Researcher: The target is a head-tail connector protein from Bacillota, possibly just one domain of it. The site is a largely helical surface with some adjoining loops.

Target sequence: MTEWNDELKARLMTYCRIDVLEDRDEALLKDSYYSAVSYMEEAGIREPPAGTARRAKYDLCINALVLDEYDRRDVTITGTIVADNPSFRRKFNQLKHTSFRVSESDT

Our starting design is a 64-residue minibinder: MAATSRALISQLVYLLKLEEELEEAGLEEAAARVGEIGSRFMEILDSFMEFRAEWRRERRRRRQ

Modeller: Two binder helices lie across that site. The structures and outcomes are all computed, with no experiment to confirm them. Replacements are in the binder, and the residues they touch are the target's.

Researcher: The first candidate has L to Y at position 45, where leucine rests against the target's L60. Should it bind worse than the starting design?

Modeller: Yes, it is predicted to bind worse. Tyrosine meets A64 instead, the binder shifts, and its L12 loses contact with the target's K57 and C61. The ring is probably too bulky here.

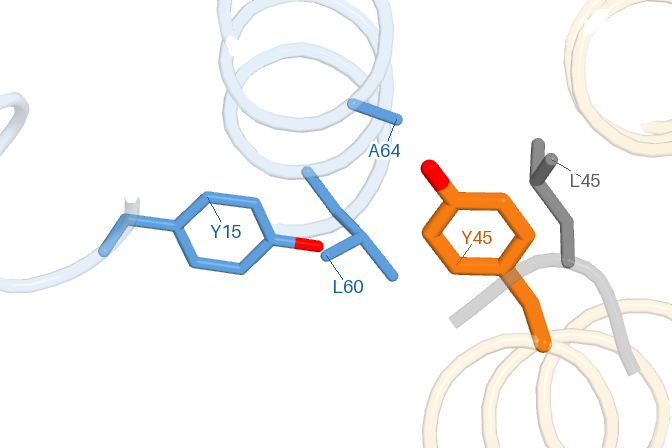
L to Y at position 45 near Y15, L60 and A64, with the old side chain gray, the new one orange and target residues blue. Only one of the repeated predictions is pictured each time, with dashes for its possible hydrogen bonds; some don't hold up in repeat predictions, and the text doesn't count them.

Researcher: The binder's L16 lies against I45, R54 and K57. Is L to G at position 16 worth pursuing?

Modeller: No, predicted binding is far worse, and no reliable placement emerges for the binder. Glycine removes a hydrophobic side chain and tends to loosen helices, and either could be responsible.

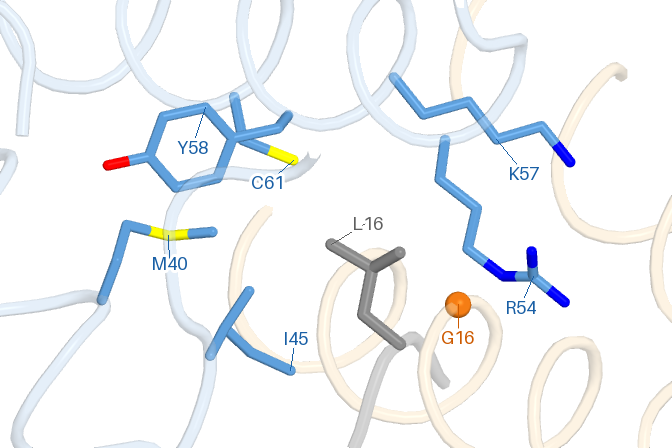
L to G at position 16, with target residues including I45, R54 and K57.

Researcher: The binder's E20 only grazes G44, I45, R46 and R54. Does E to I at position 20 make a weaker binder?

Modeller: A stronger one, according to the predictions, and it becomes the current lead. Isoleucine packs against I45 and R54, probably extending the hydrophobic patch beside the binder's L16.

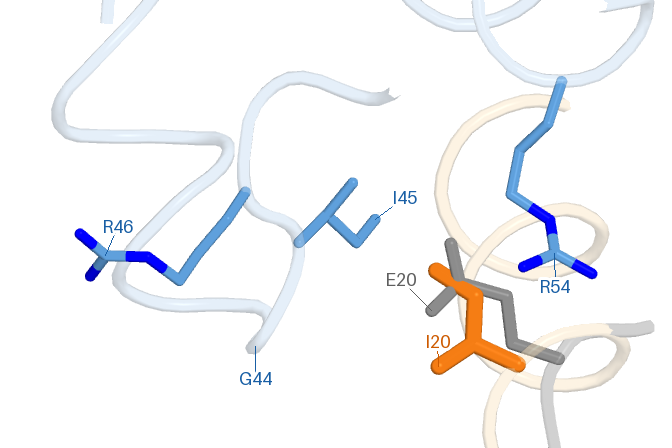
E to I at position 20, with the target's G44, I45, R46 and R54.

Researcher: Next come L to F at position 8, which touches F92, and E to V at position 23, which forms a salt bridge with R54. Does this candidate lose affinity?

Modeller: Yes, predicted affinity falls. Phenylalanine only skims L95, and valine hardly reaches R54. The binder moves, and its E19 also loses a salt bridge to R54. Losing that charge pairing may matter, but neither replacement is tested alone.

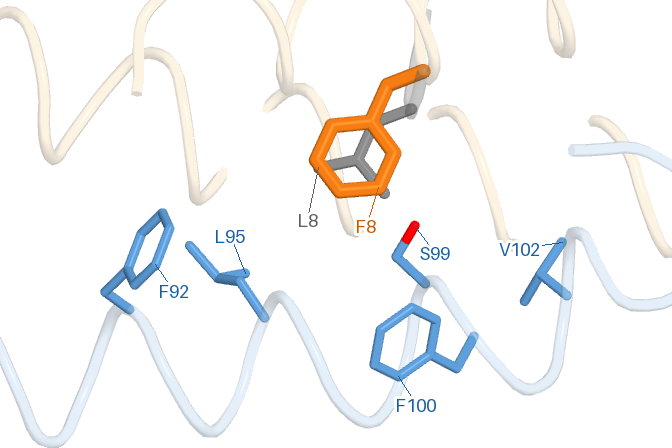
L to F at position 8, with target residues including F92 and L95.

Researcher: The binder's M42 sits against A56, K57 and L60. How would M to A at position 42 change the interaction?

Modeller: It likely wouldn't change the predicted strength, so the lead stays. Alanine makes only glancing contact with K57 and L60, which suggests that methionine's packing is dispensable.

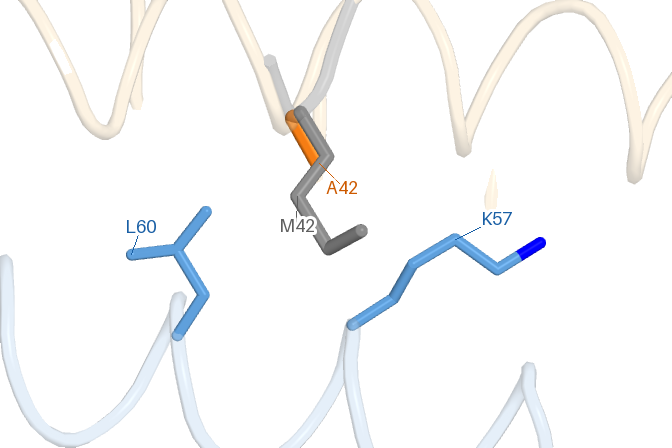
M to A at position 42, with the target's K57 and L60.

Researcher: The binder's Q11 has no consistent contact with the target. Does Q to M at position 11 give the target a stronger partner?

Modeller: No, an equivalent one in the predictions. Methionine finds no lasting contact either, so its added hydrophobicity seems to go unused.

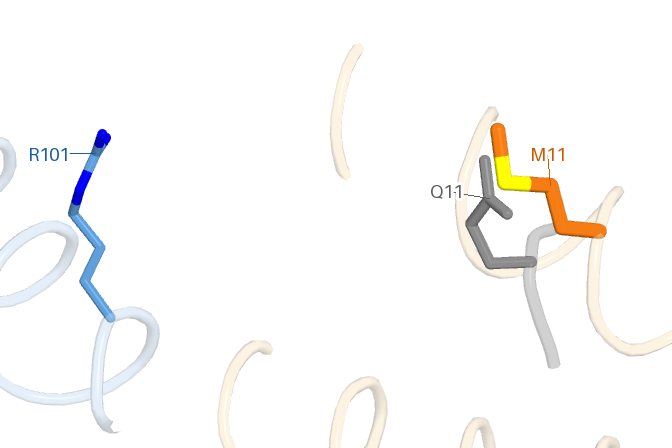
Q to M at position 11, with the target's R101.

Researcher: The binder's R57 forms a salt bridge with D19 but also lies against the target's positively charged R17. Should R to K at position 57 bind worse than the current lead?

Modeller: No, it is expected to bind about the same. Lysine keeps both contacts and the positive charge, so the chemistry hardly changes.

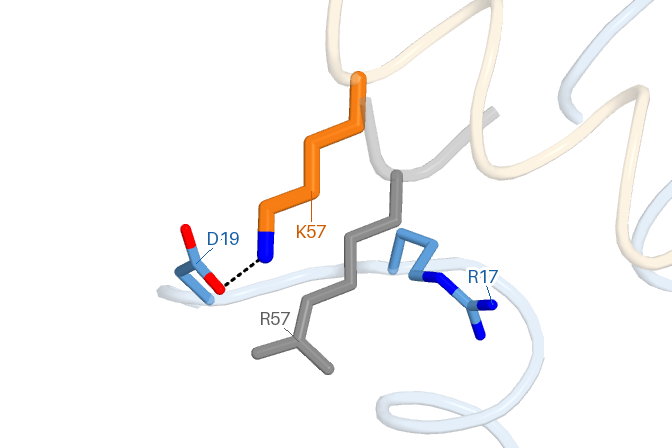
R to K at position 57, with the target's R17 and D19.

Researcher: The binder's R56 hydrogen-bonds to the C16 backbone, touches Y70 and pairs with D71. Is R to W at position 56 worth pursuing?

Modeller: Not for binding, which is predicted to be unchanged. Tryptophan rests on D71 and hydrogen-bonds to it, perhaps making up for the lost arginine contacts.

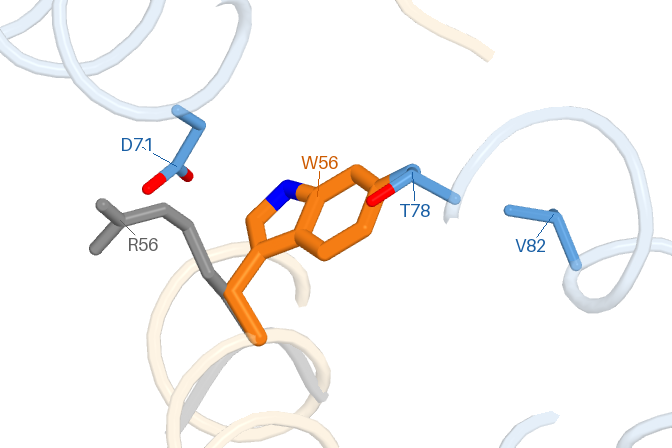
R to W at position 56, with the target's D71, T78 and V82.

Researcher: This candidate combines M to S at position 49, which touches Y15, A64 and L67, with E to Y at position 54, which forms a salt bridge with R17. Is it a weaker binder?

Modeller: Yes, it is predicted to be weaker. Serine scarcely reaches Y15, R17 and L67, and tyrosine finds no regular partner. Hydrophobic packing and a charge pair disappear together, so either could explain it.

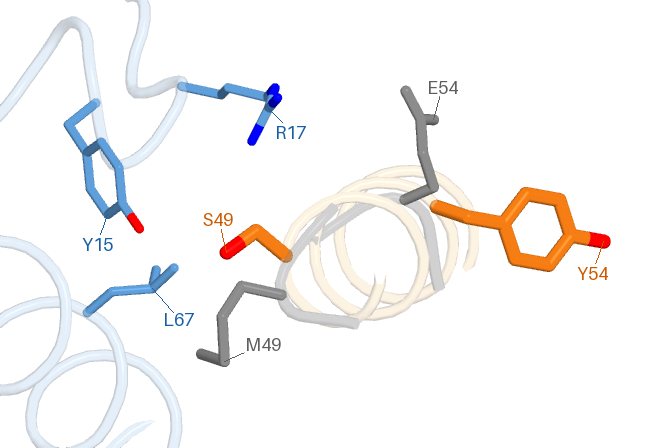
M to S at position 49 and E to Y at position 54, with the target's Y15, R17 and L67.

Researcher: The binder's L12 nestles against K57, L60 and C61. Does L to K at position 12 lose affinity?

Modeller: Yes, the predicted loss is large. Lysine retains only C61, and the binder shifts. A positive charge probably fits poorly in a hydrophobic spot beside the target's K57.

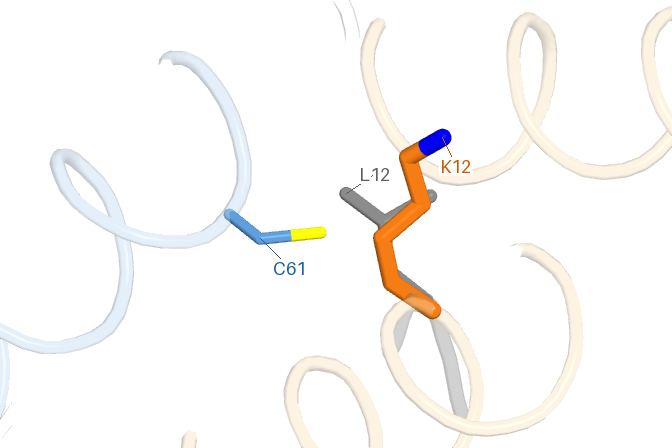
L to K at position 12, with the target's C61.

Researcher: Take M to I at position 49, again against Y15, A64 and L67, with A to E at position 53, which touches R17. How would they change the interaction?

Modeller: Predicted binding stays about level, though the pose moves. Isoleucine keeps Y15 and A64, and glutamate lies against R17 without forming a salt bridge. Position 49 may accept another hydrophobic residue, although opposing effects could be cancelling.

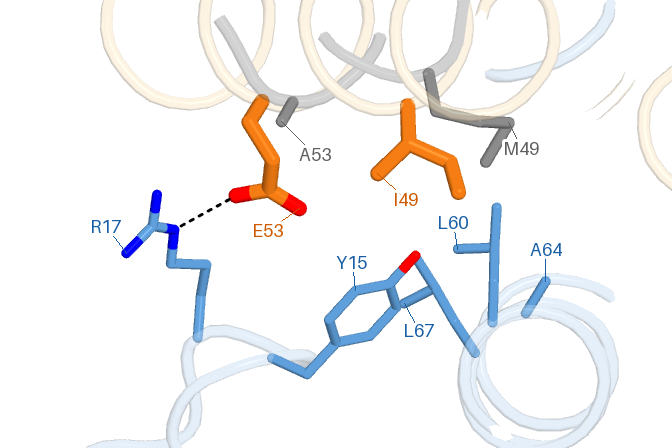
M to I at position 49 and A to E at position 53, with target residues including Y15, R17 and A64.

Researcher: With the binder's A53 touching R17, does A to L at position 53 alone give the target a stronger partner?

Modeller: Yes, a stronger one is predicted, and this becomes the current lead. Leucine keeps R17 and also reaches L67, apparently covering hydrophobic surface that alanine leaves open.

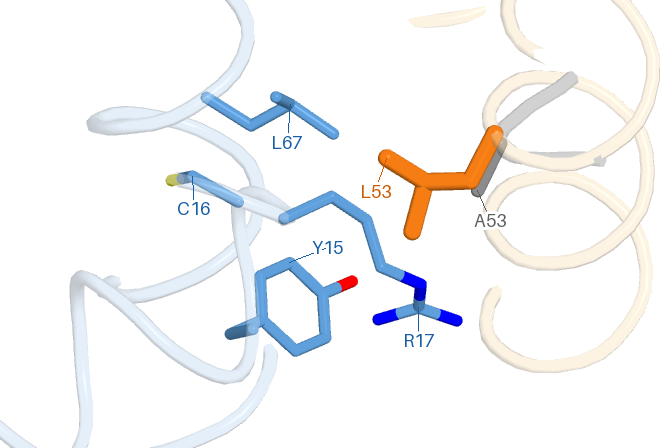
A to L at position 53, with the target's Y15, C16, R17 and L67.

Researcher: Next are S to T at position 10, which hydrogen-bonds to Y39, and D to E at position 46, which just brushes L60. Should this candidate bind worse?

Modeller: No, its computed binding is about the same. Threonine loses the hydrogen bond, while the longer glutamate settles against L60. The effects may offset each other, or both may be small.

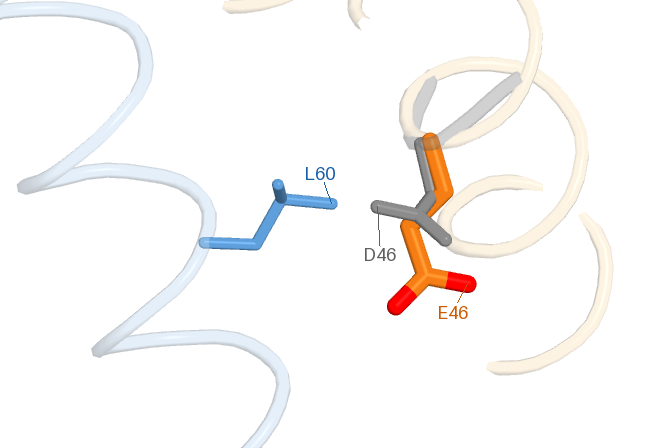
D to E at position 46, with the target's L60.

Researcher: The lead's I20 packs against I45 and R54. Is returning it, with I to E at position 20, worth pursuing?

Modeller: No, it is predicted to bind worse. Glutamate again only grazes G44, I45 and R54. Even beside an arginine, hydrophobic packing seems more useful here than a negative charge, so isoleucine stays.

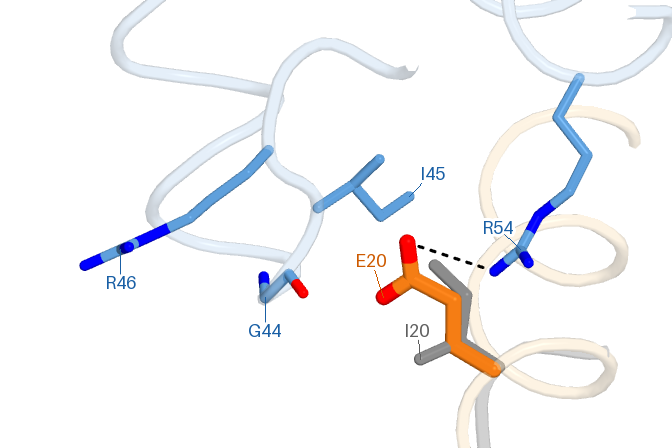
I to E at position 20, with the target's G44, I45, R46 and R54.

Researcher: The binder's K17 makes slight contact with A43 and I45. Does K to R at position 17 make a weaker binder?

Modeller: Not weaker, just equivalent in the predictions. Arginine lies against G44 and I45 and hydrogen-bonds to the G44 backbone. The contacts don't explain why this brings no gain.

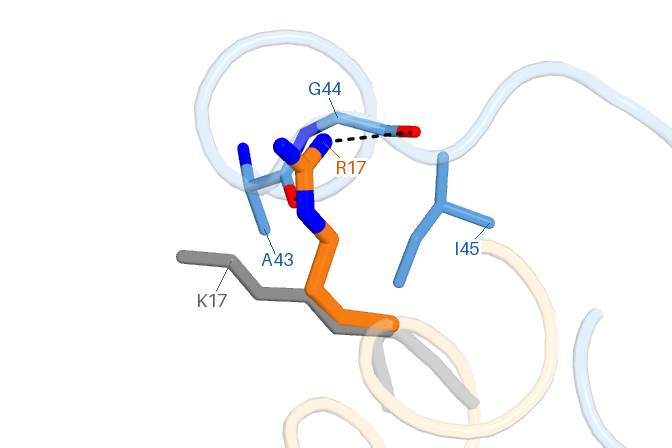
K to R at position 17, with the target's A43, G44 and I45.

Researcher: Now E to D at position 54 comes with R to D at position 57. Neither old residue holds a steady contact in the current lead. Is affinity lost?

Modeller: No, predicted affinity rises, and both replacements join the current lead. Each aspartate forms a salt bridge with the target's R17. Surrounding that arginine with negative charge probably helps, though the credit can't be divided.

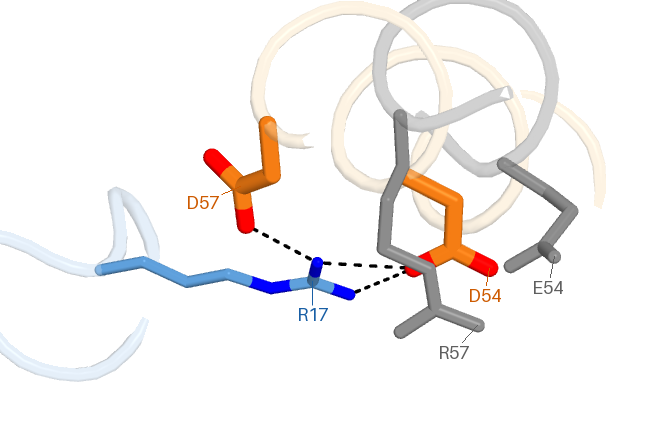
E to D at position 54 and R to D at position 57, with the target's R17.

Researcher: Consider L to I at position 12, which touches K57 and C61, with E to L at position 50, which forms a salt bridge with R17. How would the interaction change?

Modeller: It is predicted to weaken greatly. Isoleucine hardly meets C61, the new leucine hardly meets R17, and the binder shifts. Isoleucine's branching near the backbone may fit badly, the lost salt bridge may matter, or both.

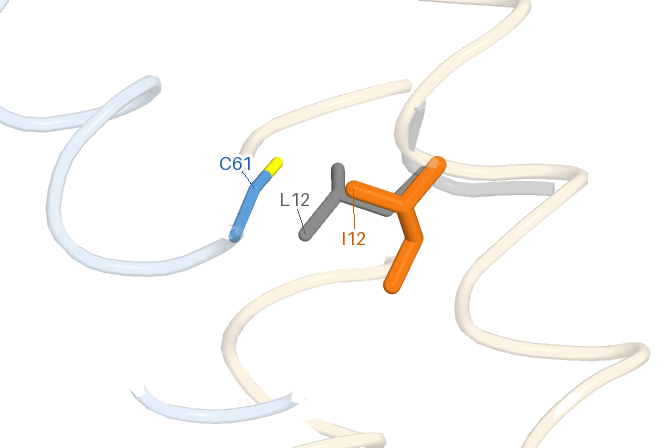
L to I at position 12, with the target's C61.

Researcher: The lead's L53 now contacts C16, R17 and L67. Does L to A at position 53 give the target a stronger partner?

Modeller: No, a far weaker one is predicted. Alanine still touches R17 and makes a backbone hydrogen bond to it, but loses the packing on C16 and L67. That supports leucine's role in filling this space.

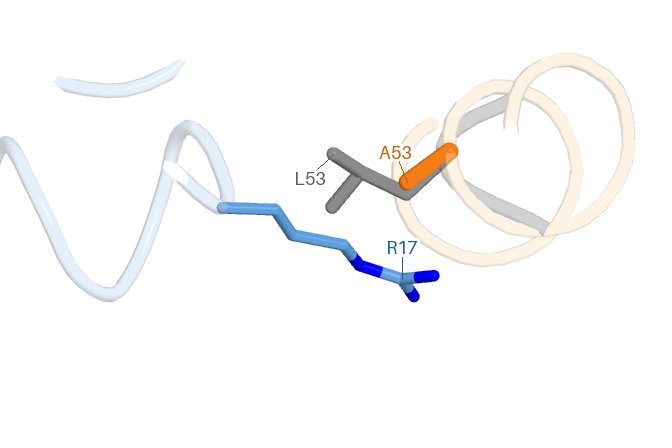
L to A at position 53, with the target's R17.

Researcher: The binder's M42 still sits against A56, K57 and L60. Should M to Y at position 42 bind worse than the current lead?

Modeller: Yes, far worse in the predictions. Tyrosine keeps only L60, the pose shifts, and the binder's L12, E19 and L45 lose contacts. Since alanine is tolerated here, the likely problem is too little room for a rigid ring.

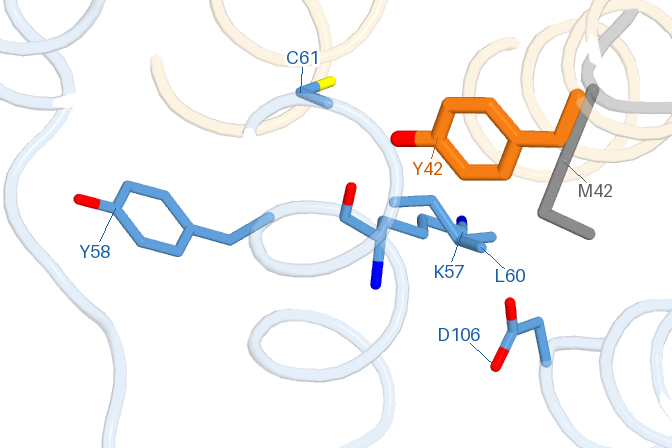
M to Y at position 42, with target residues including K57, L60 and C61.

Researcher: Which design comes out best overall?

Modeller: The one carrying E to I at position 20, A to L at position 53, E to D at position 54 and R to D at position 57. It is predicted to bind far better than the start, with a confidently modelled interface.

Final sequence: MAATSRALISQLVYLLKLEIELEEAGLEEAAARVGEIGSRFMEILDSFMEFRLDWRDERRRRRQ

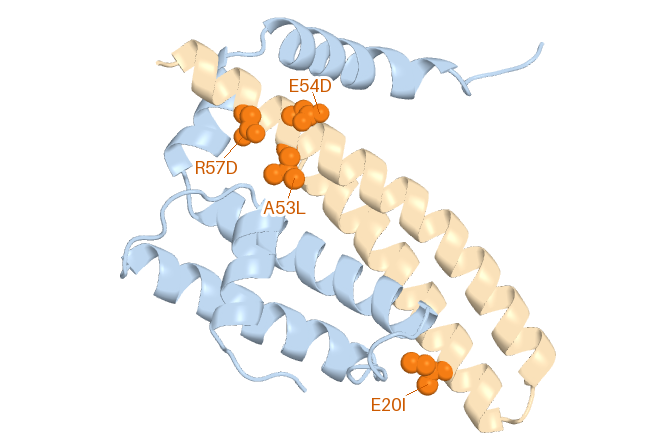
The final complex, with the target pale blue, the binder pale orange and side chains that differ from the start as orange spheres.

Researcher: What does this target want from a binder?

Modeller: The predictions favor hydrophobic packing flanked by acidic residues. On the binder's first helix, that means leucines at 12 and 16 and isoleucine at 20, covering the target's I45, R54, K57 and C61. On the second, they favor leucine at 45 against L60, leucine at 53 against C16, R17 and L67, and probably a hydrophobic residue at 49.

They also favor acids at binder positions 50, 54 and 57 around the target's R17, and glutamates at 19 and 23 near its R54, though none of these acids is tested alone. Binder positions 11, 17 and 56 look more forgiving. The predictions disfavor tyrosine at 42 or 45, lysine at 12, glycine at 16, glutamate at 20 and alanine at 53.